# Nanobody variants against a bacterial phosphoribosyl-AMP cyclohydrolase

A valine on a helix lies at the centre of this site on bacterial phosphoribosyl-AMP cyclohydrolase, with charged residues around it and a strand alongside. All structures and outcomes described here were computed, and none was measured.

Target sequence: MNTTLDFDKAGGLVPAVAQDADTGEVLMLAWMNREAFDETVRTGRAVYFSRSRNKLWRKGEESGHFQEVRGVFVDCDADTVLLKVKQIGGAACHEGYKSCFFRQLNEGELKVVAERIFDPKAVYKK

Starting nanobody: QLQLVESGGGLVQAGGSLRLSCTASGSYIGAGWFRQGPGKEREFVAYIMVDKGSTYYADSVKGRFTISRDNAKNTLYLQMNSLKSEDTAVYYCAAFSRTSPHGRVWGKGTRVTVSS

Folding the sequences together gives this model.
Amino acid sequence: MNTTLDFDKAGGLVPAVAQDADTGEVLMLAWMNREAFDETVRTGRAVYFSRSRNKLWRKGEESGHFQEVRGVFVDCDADTVLLKVKQIGGAACHEGYKSCFFRQLNEGELKVVAERIFDPKAVYKK
Amino acid sequence: QLQLVESGGGLVQAGGSLRLSCTASGSYIGAGWFRQGPGKEREFVAYIMVDKGSTYYADSVKGRFTISRDNAKNTLYLQMNSLKSEDTAVYYCAAFSRTSPHGRVWGKGTRVTVSS
């Protein structure tokens, strides 16, 4: 049996990169255990594993801003996942930016280089 | 391009059994069955992952339905036992393509009607 991903190699977690399926922009990096990966493939919606909360993170479950999976790619040594997604709501980042990589390091300082798509306080309840 | 062809649907009395088949024209990472009953949204039924053979079932079908795969024929099966009227639906095979175009592909569906 050929394995798609080698979860044992990294102690049960692999990194997962989410990329805009239409533009190619990298949106975020998160982690998957086997359960998260299987649910992602089964449902067609991105599911990650939250290391800080030690549980599955079903991206968009609270906000409705799901990442609809258009493609699943595995790197050459089977320890990293690339998801090509349609980001419902337009913003992958909780801060309201399209990409979580919205700050650029410039001469020792971080500079916001993207426009906020929505106000996080208006979307996420606490 | 991955294509999926379902077969095996039909009319069956409550308490009866039926076996659905889904033949795939290409490789996939995982595949399973979904269904849409009258006036309802499409819902998950059962799924199998290719690499480890892990299976997943909706609570409503656990213990009654069994998903399996014949690797040589590239065919997915759903054995449905102890059928109930609420199992009446169009059953869709779905698979997540391993190759281009990547993504989840759906069959046209096969109708299962469970009469009392």

Numbering is sequential along each chain and follows no antibody scheme. The central valine is target Val41, which binder Ile29, Tyr47, Met49 and Phe96 touched at the start. Each round changed the binder, beginning from the running best.

## Round 1: Tyr47Gln

Binder Tyr47, in the framework, lay against target Val41 and Arg42. With glutamine there, the modelled interface improved, and the change was kept. Gln47 still leaned on Arg42 and formed hydrogen bonds to it and to the backbone of target Asp38. A flexible amide probably suited this polar stretch of helix better than the ring.

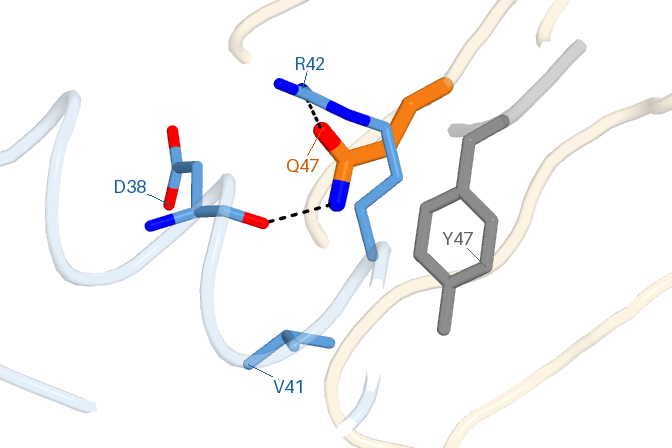
Tyr47Gln is shown with the old side chain in gray, the new one in orange and target Asp38, Val41 and Arg42 in blue. Dashes in these pictures mark polar contacts in a single prediction; the text goes by what most predictions agree on, which may be fewer bonds.

## Round 2: Arg104Gln

Binder Arg104, in the CDR3 loop, hydrogen-bonded to the backbone of target Arg42 and Thr43 and rested against Thr43. Predicted binding was far weaker with glutamine, so arginine stayed. The variant had no reliable placement on the target. A shorter, neutral side chain may have served the backbone carbonyls at the helix end poorly.

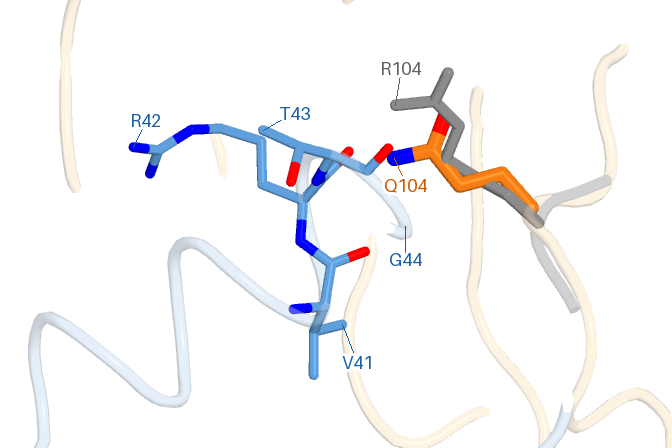
Arg104Gln is overlaid on the earlier pose beside target Arg42 and Thr43.

## Round 3: Ser100Tyr

Binder Ser100, also in CDR3, had no lasting contact with the target. Tyrosine made the modelled interface deteriorate sharply and was set aside. No dependable pose emerged, so contacts could not explain the result.

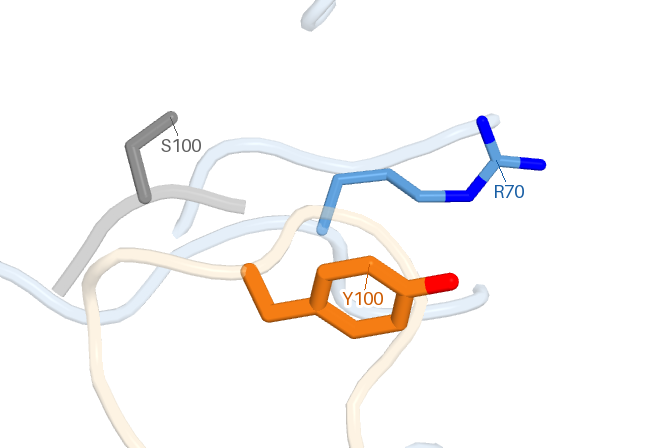
Ser100Tyr is superimposed on the earlier pose near target Arg70.

## Round 4: Tyr56Asn

Binder Tyr56, at the edge of CDR2, lay against target Asp38 and hydrogen-bonded to it. Asparagine gave much weaker predicted binding and was dropped. The binder's position became uncertain, perhaps because the small amide had neither the reach nor the surface of the phenol.

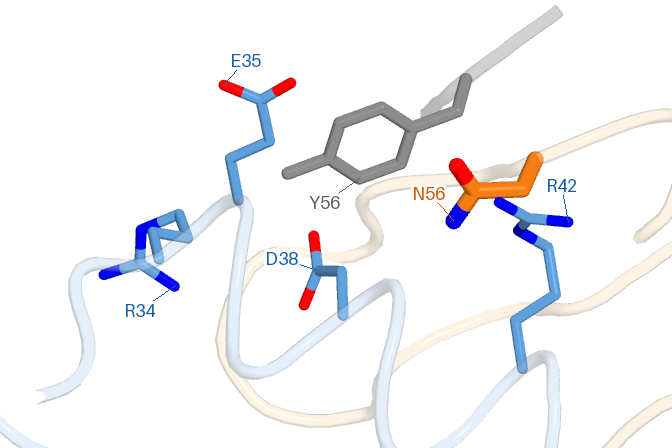
Tyr56Asn appears with target Arg34, Glu35, Asp38 and Arg42.

## Round 5: Ile29Leu/Arg98Val

Binder Ile29, in CDR1, touched target Phe37, Val41 and Val72, while Arg98 in CDR3 had no consistent partner. Predicted binding was stronger, and both changes entered the running best. Leu29 touched only Val41 and Val72, Val98 made no regular contact, and binder Phe96 now reached target Gly44. The hydrophobic centre or the loop may have settled differently, but neither change could be credited alone.

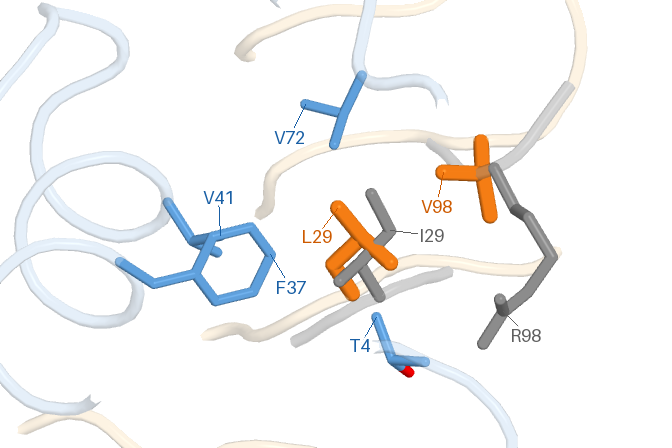
Ile29Leu/Arg98Val is shown with target Phe37, Val41 and Val72.

## Round 6: Arg104Phe

Binder Arg104 still held the backbone of target Arg42 and Thr43. The modelled interface deteriorated greatly with phenylalanine, which was not kept. The complex could not be placed with confidence, plausibly because the ring cannot donate arginine's hydrogen bonds.

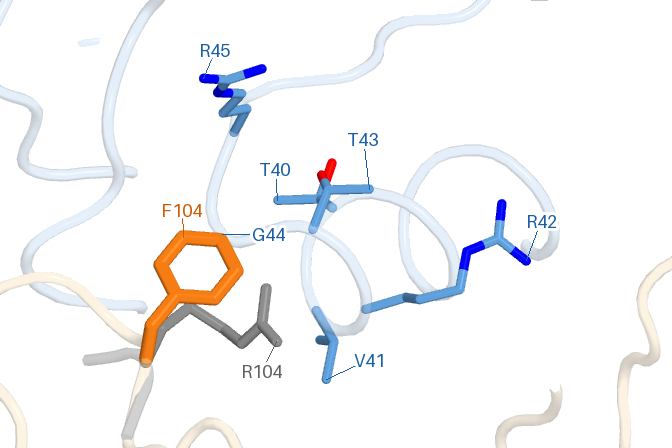
Arg104Phe is laid onto the earlier pose near target Arg42, Thr43 and Gly44.

## Round 7: Ser100Tyr

Binder Ser100 still lacked a stable contact, now in a design carrying Leu29 and Val98. This time tyrosine made predicted binding far stronger, and it was carried forward. Tyr100 lay against target Arg70, Gly71, Phe73 and Lys84 and hydrogen-bonded to the backbone of target Ala21. Binder Pro101 also met Arg70, and binder Gly103 regained the backbone hydrogen bond to Arg70 seen at the start.

The ring appeared to anchor CDR3 on the target's strands. Only Ile29Leu/Arg98Val separated this variant from that of round 3, so one or both of those changes probably let the loop present the tyrosine.

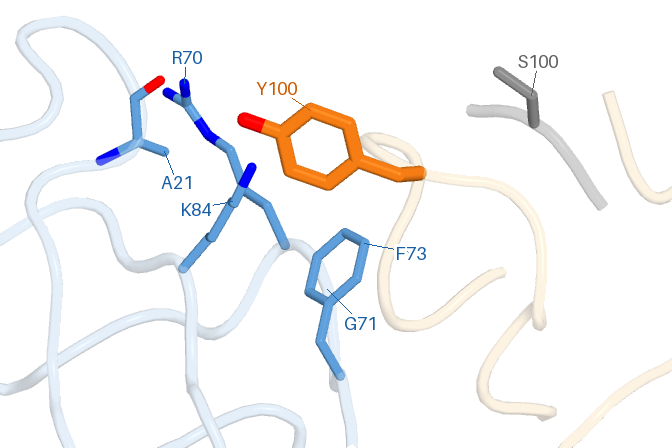
Ser100Tyr is shown among target Ala21, Arg70, Gly71, Phe73 and Lys84, with the old binder laid onto the new pose.

## Round 8: Tyr100Thr

Binder Tyr100 covered the strand surface around target Phe73 and reached the Ala21 backbone. Threonine weakened predicted binding greatly, and tyrosine stayed. Thr100 found no steady partner, binder Pro101 left target Arg70, and target Arg42 lost its hydrogen bond with binder Gln47 and its packing with Tyr56. Like serine, threonine was probably too short to span the gap.

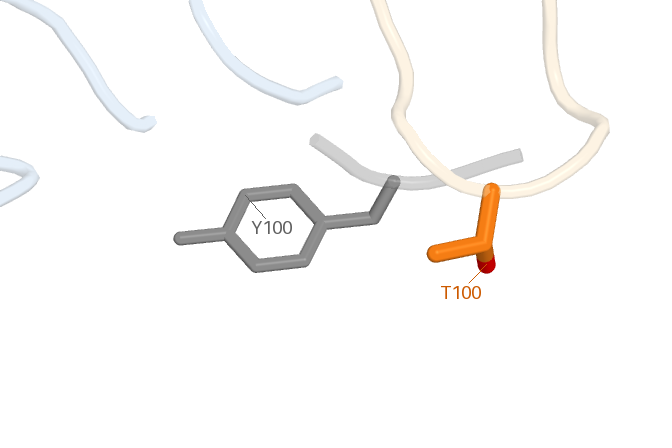
Tyr100Thr is shown with the old binder laid onto the new pose and no target residue near enough to draw.

## Round 9: Phe96Leu

Binder Phe96, at the base of CDR3, sat between helix and strand, against target Val41, Gly44, Val69, Gly71 and Val72. The modelled interface deteriorated markedly, and the change was discarded. Leu96 touched only Val41, and the backbone bond to target Arg70 shifted from binder Gly103 to His102. Leucine apparently could not fill the space that the ring had occupied.

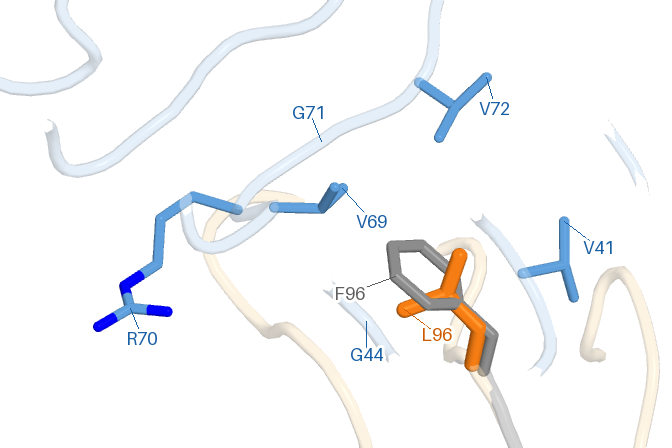
Phe96Leu appears amid target Val41, Gly44, Val69 and Val72.

## Round 10: Asp51Met/Tyr56Arg

Binder Asp51, in CDR2, formed a salt bridge with target Arg34 and touched Thr4, while Tyr56 engaged target Asp38 and Arg42. Predicted binding fell steeply, and neither change was kept. No trustworthy pose resulted. Removing an acid and adding a base near the target's arginines may have been unfavorable, though the effects could not be separated.

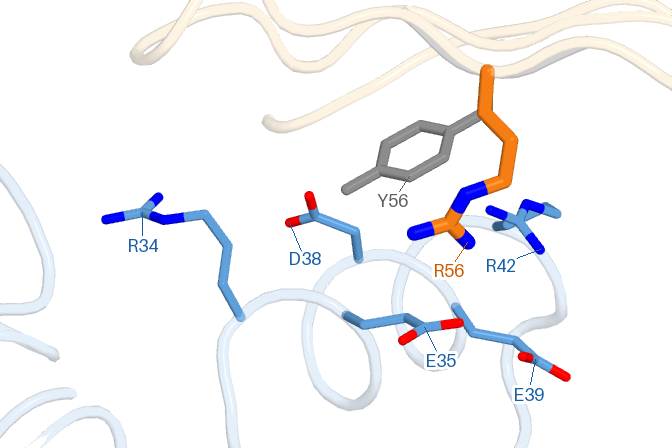
Tyr56Arg is overlaid on the earlier pose beside target Arg34, Asp38 and Arg42.

## Round 11: Phe96Leu/Arg104Leu

Binder Phe96 filled the patch beside target Val41, and Arg104 bonded to the end of the target helix. With leucine at both, the modelled interface was far poorer, and the running best stood. The pose was uncertain. Phe96Leu had been damaging alone, so the added cost of Arg104Leu was unknown.

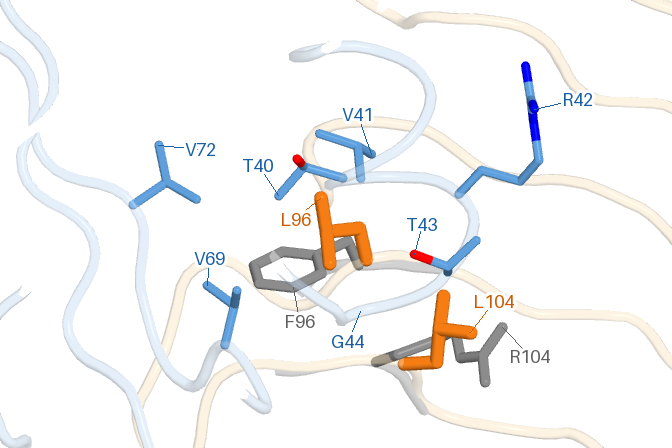
Phe96Leu/Arg104Leu is superimposed on the earlier pose near target Val41, Arg42, Thr43 and Val72.

## Round 12: Tyr56Ser/Phe96Asn

Binder Tyr56 met target Asp38 and Arg42, and Phe96 lay among the target's central valines. The pair of changes left predicted binding much weaker and was rejected. No convincing arrangement was found. Trading both rings for small polar groups presumably removed much of the packing, with neither change isolated.

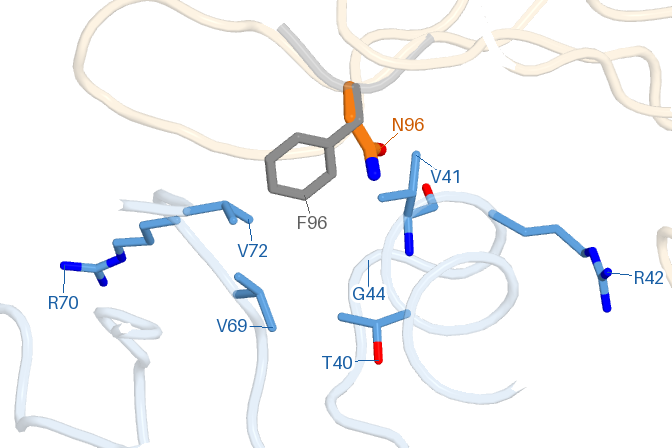
Phe96Asn is laid onto the earlier pose beside target Val41, Val69 and Val72.

## Round 13: Asp51Glu

Binder Asp51 paired with target Arg34 and rested on Thr4. Although glutamate preserved the charge, the modelled interface deteriorated severely, and aspartate stayed. Glu51 lost the salt bridge, instead touching target Thr3 and hydrogen-bonding to its backbone. Binder Leu29 lost target Val72, and Tyr100 lost target Ala21 and Lys84. The extra methylene may have misplaced the acid and shifted the binder.

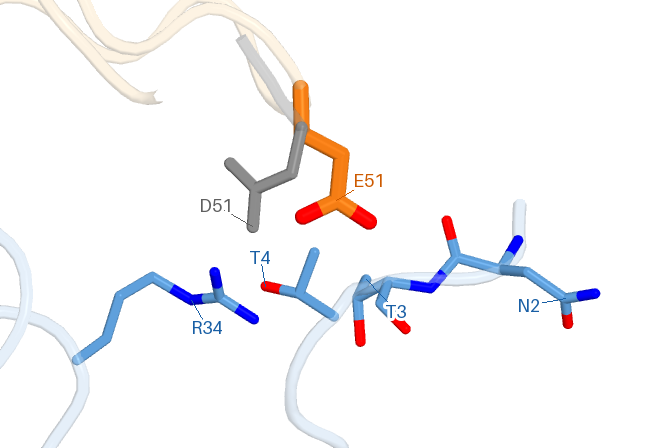
Asp51Glu is shown with target Thr3, Thr4 and Arg34.

## Round 14: Asp51Ser

Serine replaced binder Asp51, the partner of target Arg34 and Thr4. Predicted binding was far weaker, and the change was dropped. The variant had no well-defined pose, suggesting that a neutral hydroxyl could not substitute for the salt bridge.

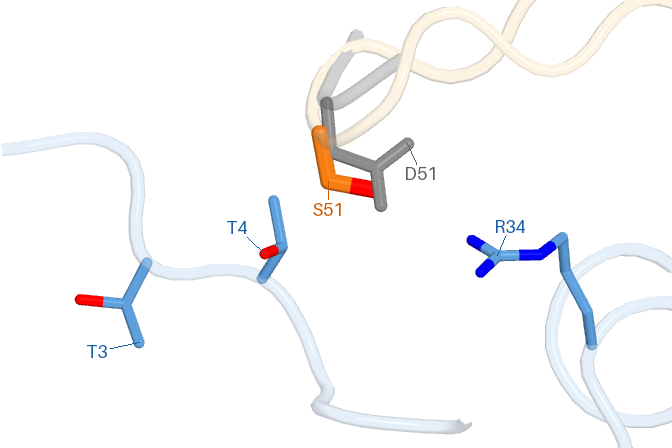
Asp51Ser appears beside target Thr3, Thr4 and Arg34.

## Round 15: Arg104Tyr

Binder Arg104 donated hydrogen bonds to the backbone of target Arg42 and Thr43. Tyrosine brought a large deterioration in the modelled interface and was not adopted. Placement was unreliable. A hydroxyl on a rigid ring probably could not imitate a charged guanidinium on a flexible chain.

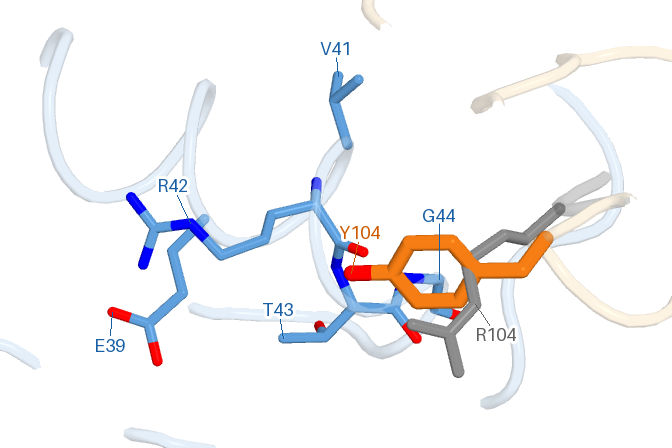
Arg104Tyr is overlaid on the earlier pose near target Arg42, Thr43 and Gly44.

## Round 16: Phe96Val

Binder Phe96 spanned from target Val41 and Gly44 to Val69, Gly71 and Val72. Predicted binding weakened sharply with valine, so phenylalanine remained. No secure pose was obtained. As with leucine, a smaller aliphatic group seemed unable to bridge helix and strand.

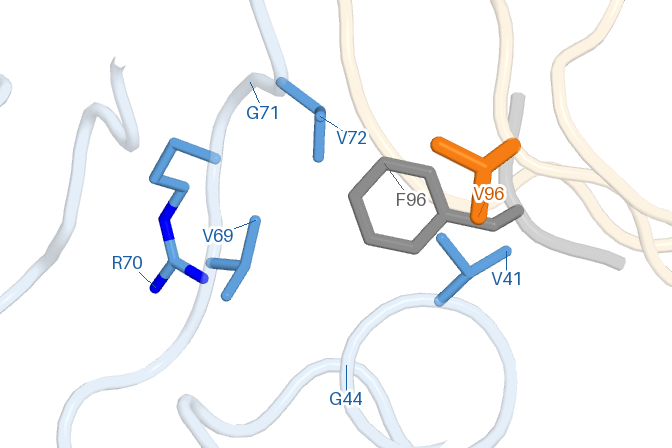
Phe96Val is shown among target Val41, Gly44, Val69 and Val72.

## Round 17: Gly103Gln/Arg104Thr

Binder Gly103 shared a backbone hydrogen bond with target Arg70, and Arg104 held target Arg42 and Thr43. The modelled interface became much worse, and both changes were discarded. The binding geometry was unresolved. Losing arginine could have sufficed, though a side chain at 103 may also have strained the loop.

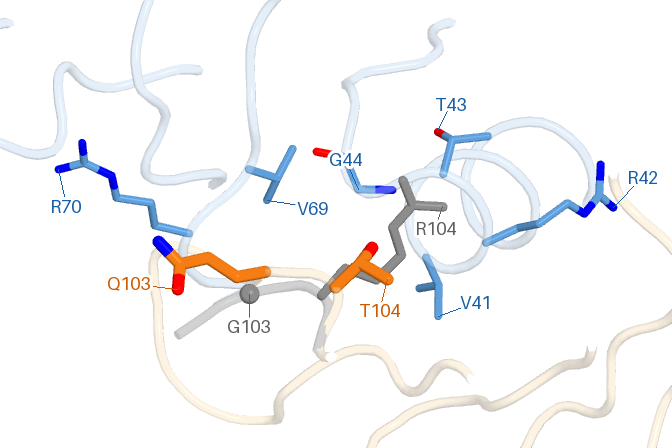
Gly103Gln/Arg104Thr is superimposed on the earlier pose beside target Arg42, Thr43 and Arg70.

## Round 18: Tyr56Asp

Binder Tyr56 hydrogen-bonded to target Asp38 and lay against it and Arg42. Aspartate gave far weaker predicted binding, leaving the running best unchanged. The variant could not be positioned reliably. Loss of the ring probably mattered, as with asparagine, and repulsion from Asp38 may have added to it.

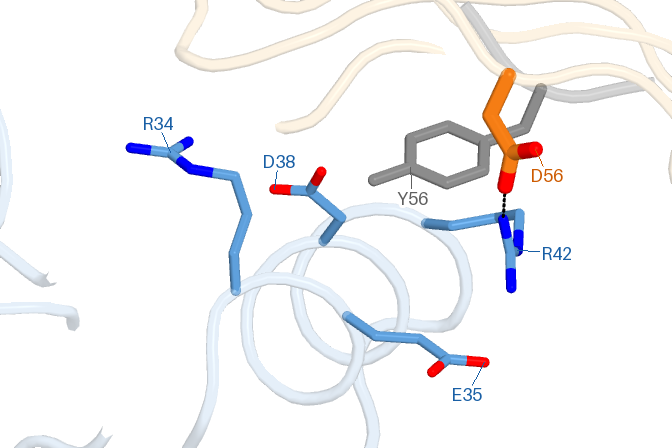
Tyr56Asp appears with target Arg34, Glu35, Asp38 and Arg42.

## Tyr47Gln/Ile29Leu/Arg98Val/Ser100Tyr

The best design overall came from round 7 and carried these four changes, with predicted binding far stronger than at the start.

Final nanobody: QLQLVESGGGLVQAGGSLRLSCTASGSYLGAGWFRQGPGKEREFVAQIMVDKGSTYYADSVKGRFTISRDNAKNTLYLQMNSLKSEDTAVYYCAAFSVTYPHGRVWGKGTRVTVSS

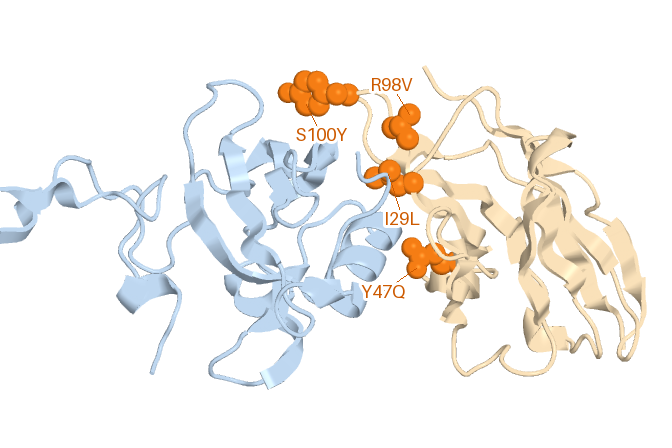
The whole complex is shown with the target in pale blue, the binder in pale orange and the side chains that differ from the start as orange spheres.

## What this target wants from a binder

The predictions favor a hydrophobic centre over target Val41 and Val72, with phenylalanine at binder position 96 supported by Leu29 and Met49. Along the target helix they favor polar groups of the right length: aspartate at 51 for Arg34, tyrosine at 56 for Asp38, glutamine at 47 for Arg42 and the Asp38 backbone, and arginine at 104 for the backbone of Arg42 and Thr43.

On the strands they favor tyrosine at binder position 100, which helped only once Ile29Leu/Arg98Val was present. Binder Gly103 paired with the backbone there but was never changed alone, and Phe44, Met49, Lys52 and Pro101 made contacts but were never varied.

The predictions argue against smaller side chains at 56, 96 or 100, neutral replacements for Arg104, and lengthening or neutralizing Asp51. Even the conservative changes Asp51Glu and Phe96Leu carried a large predicted cost.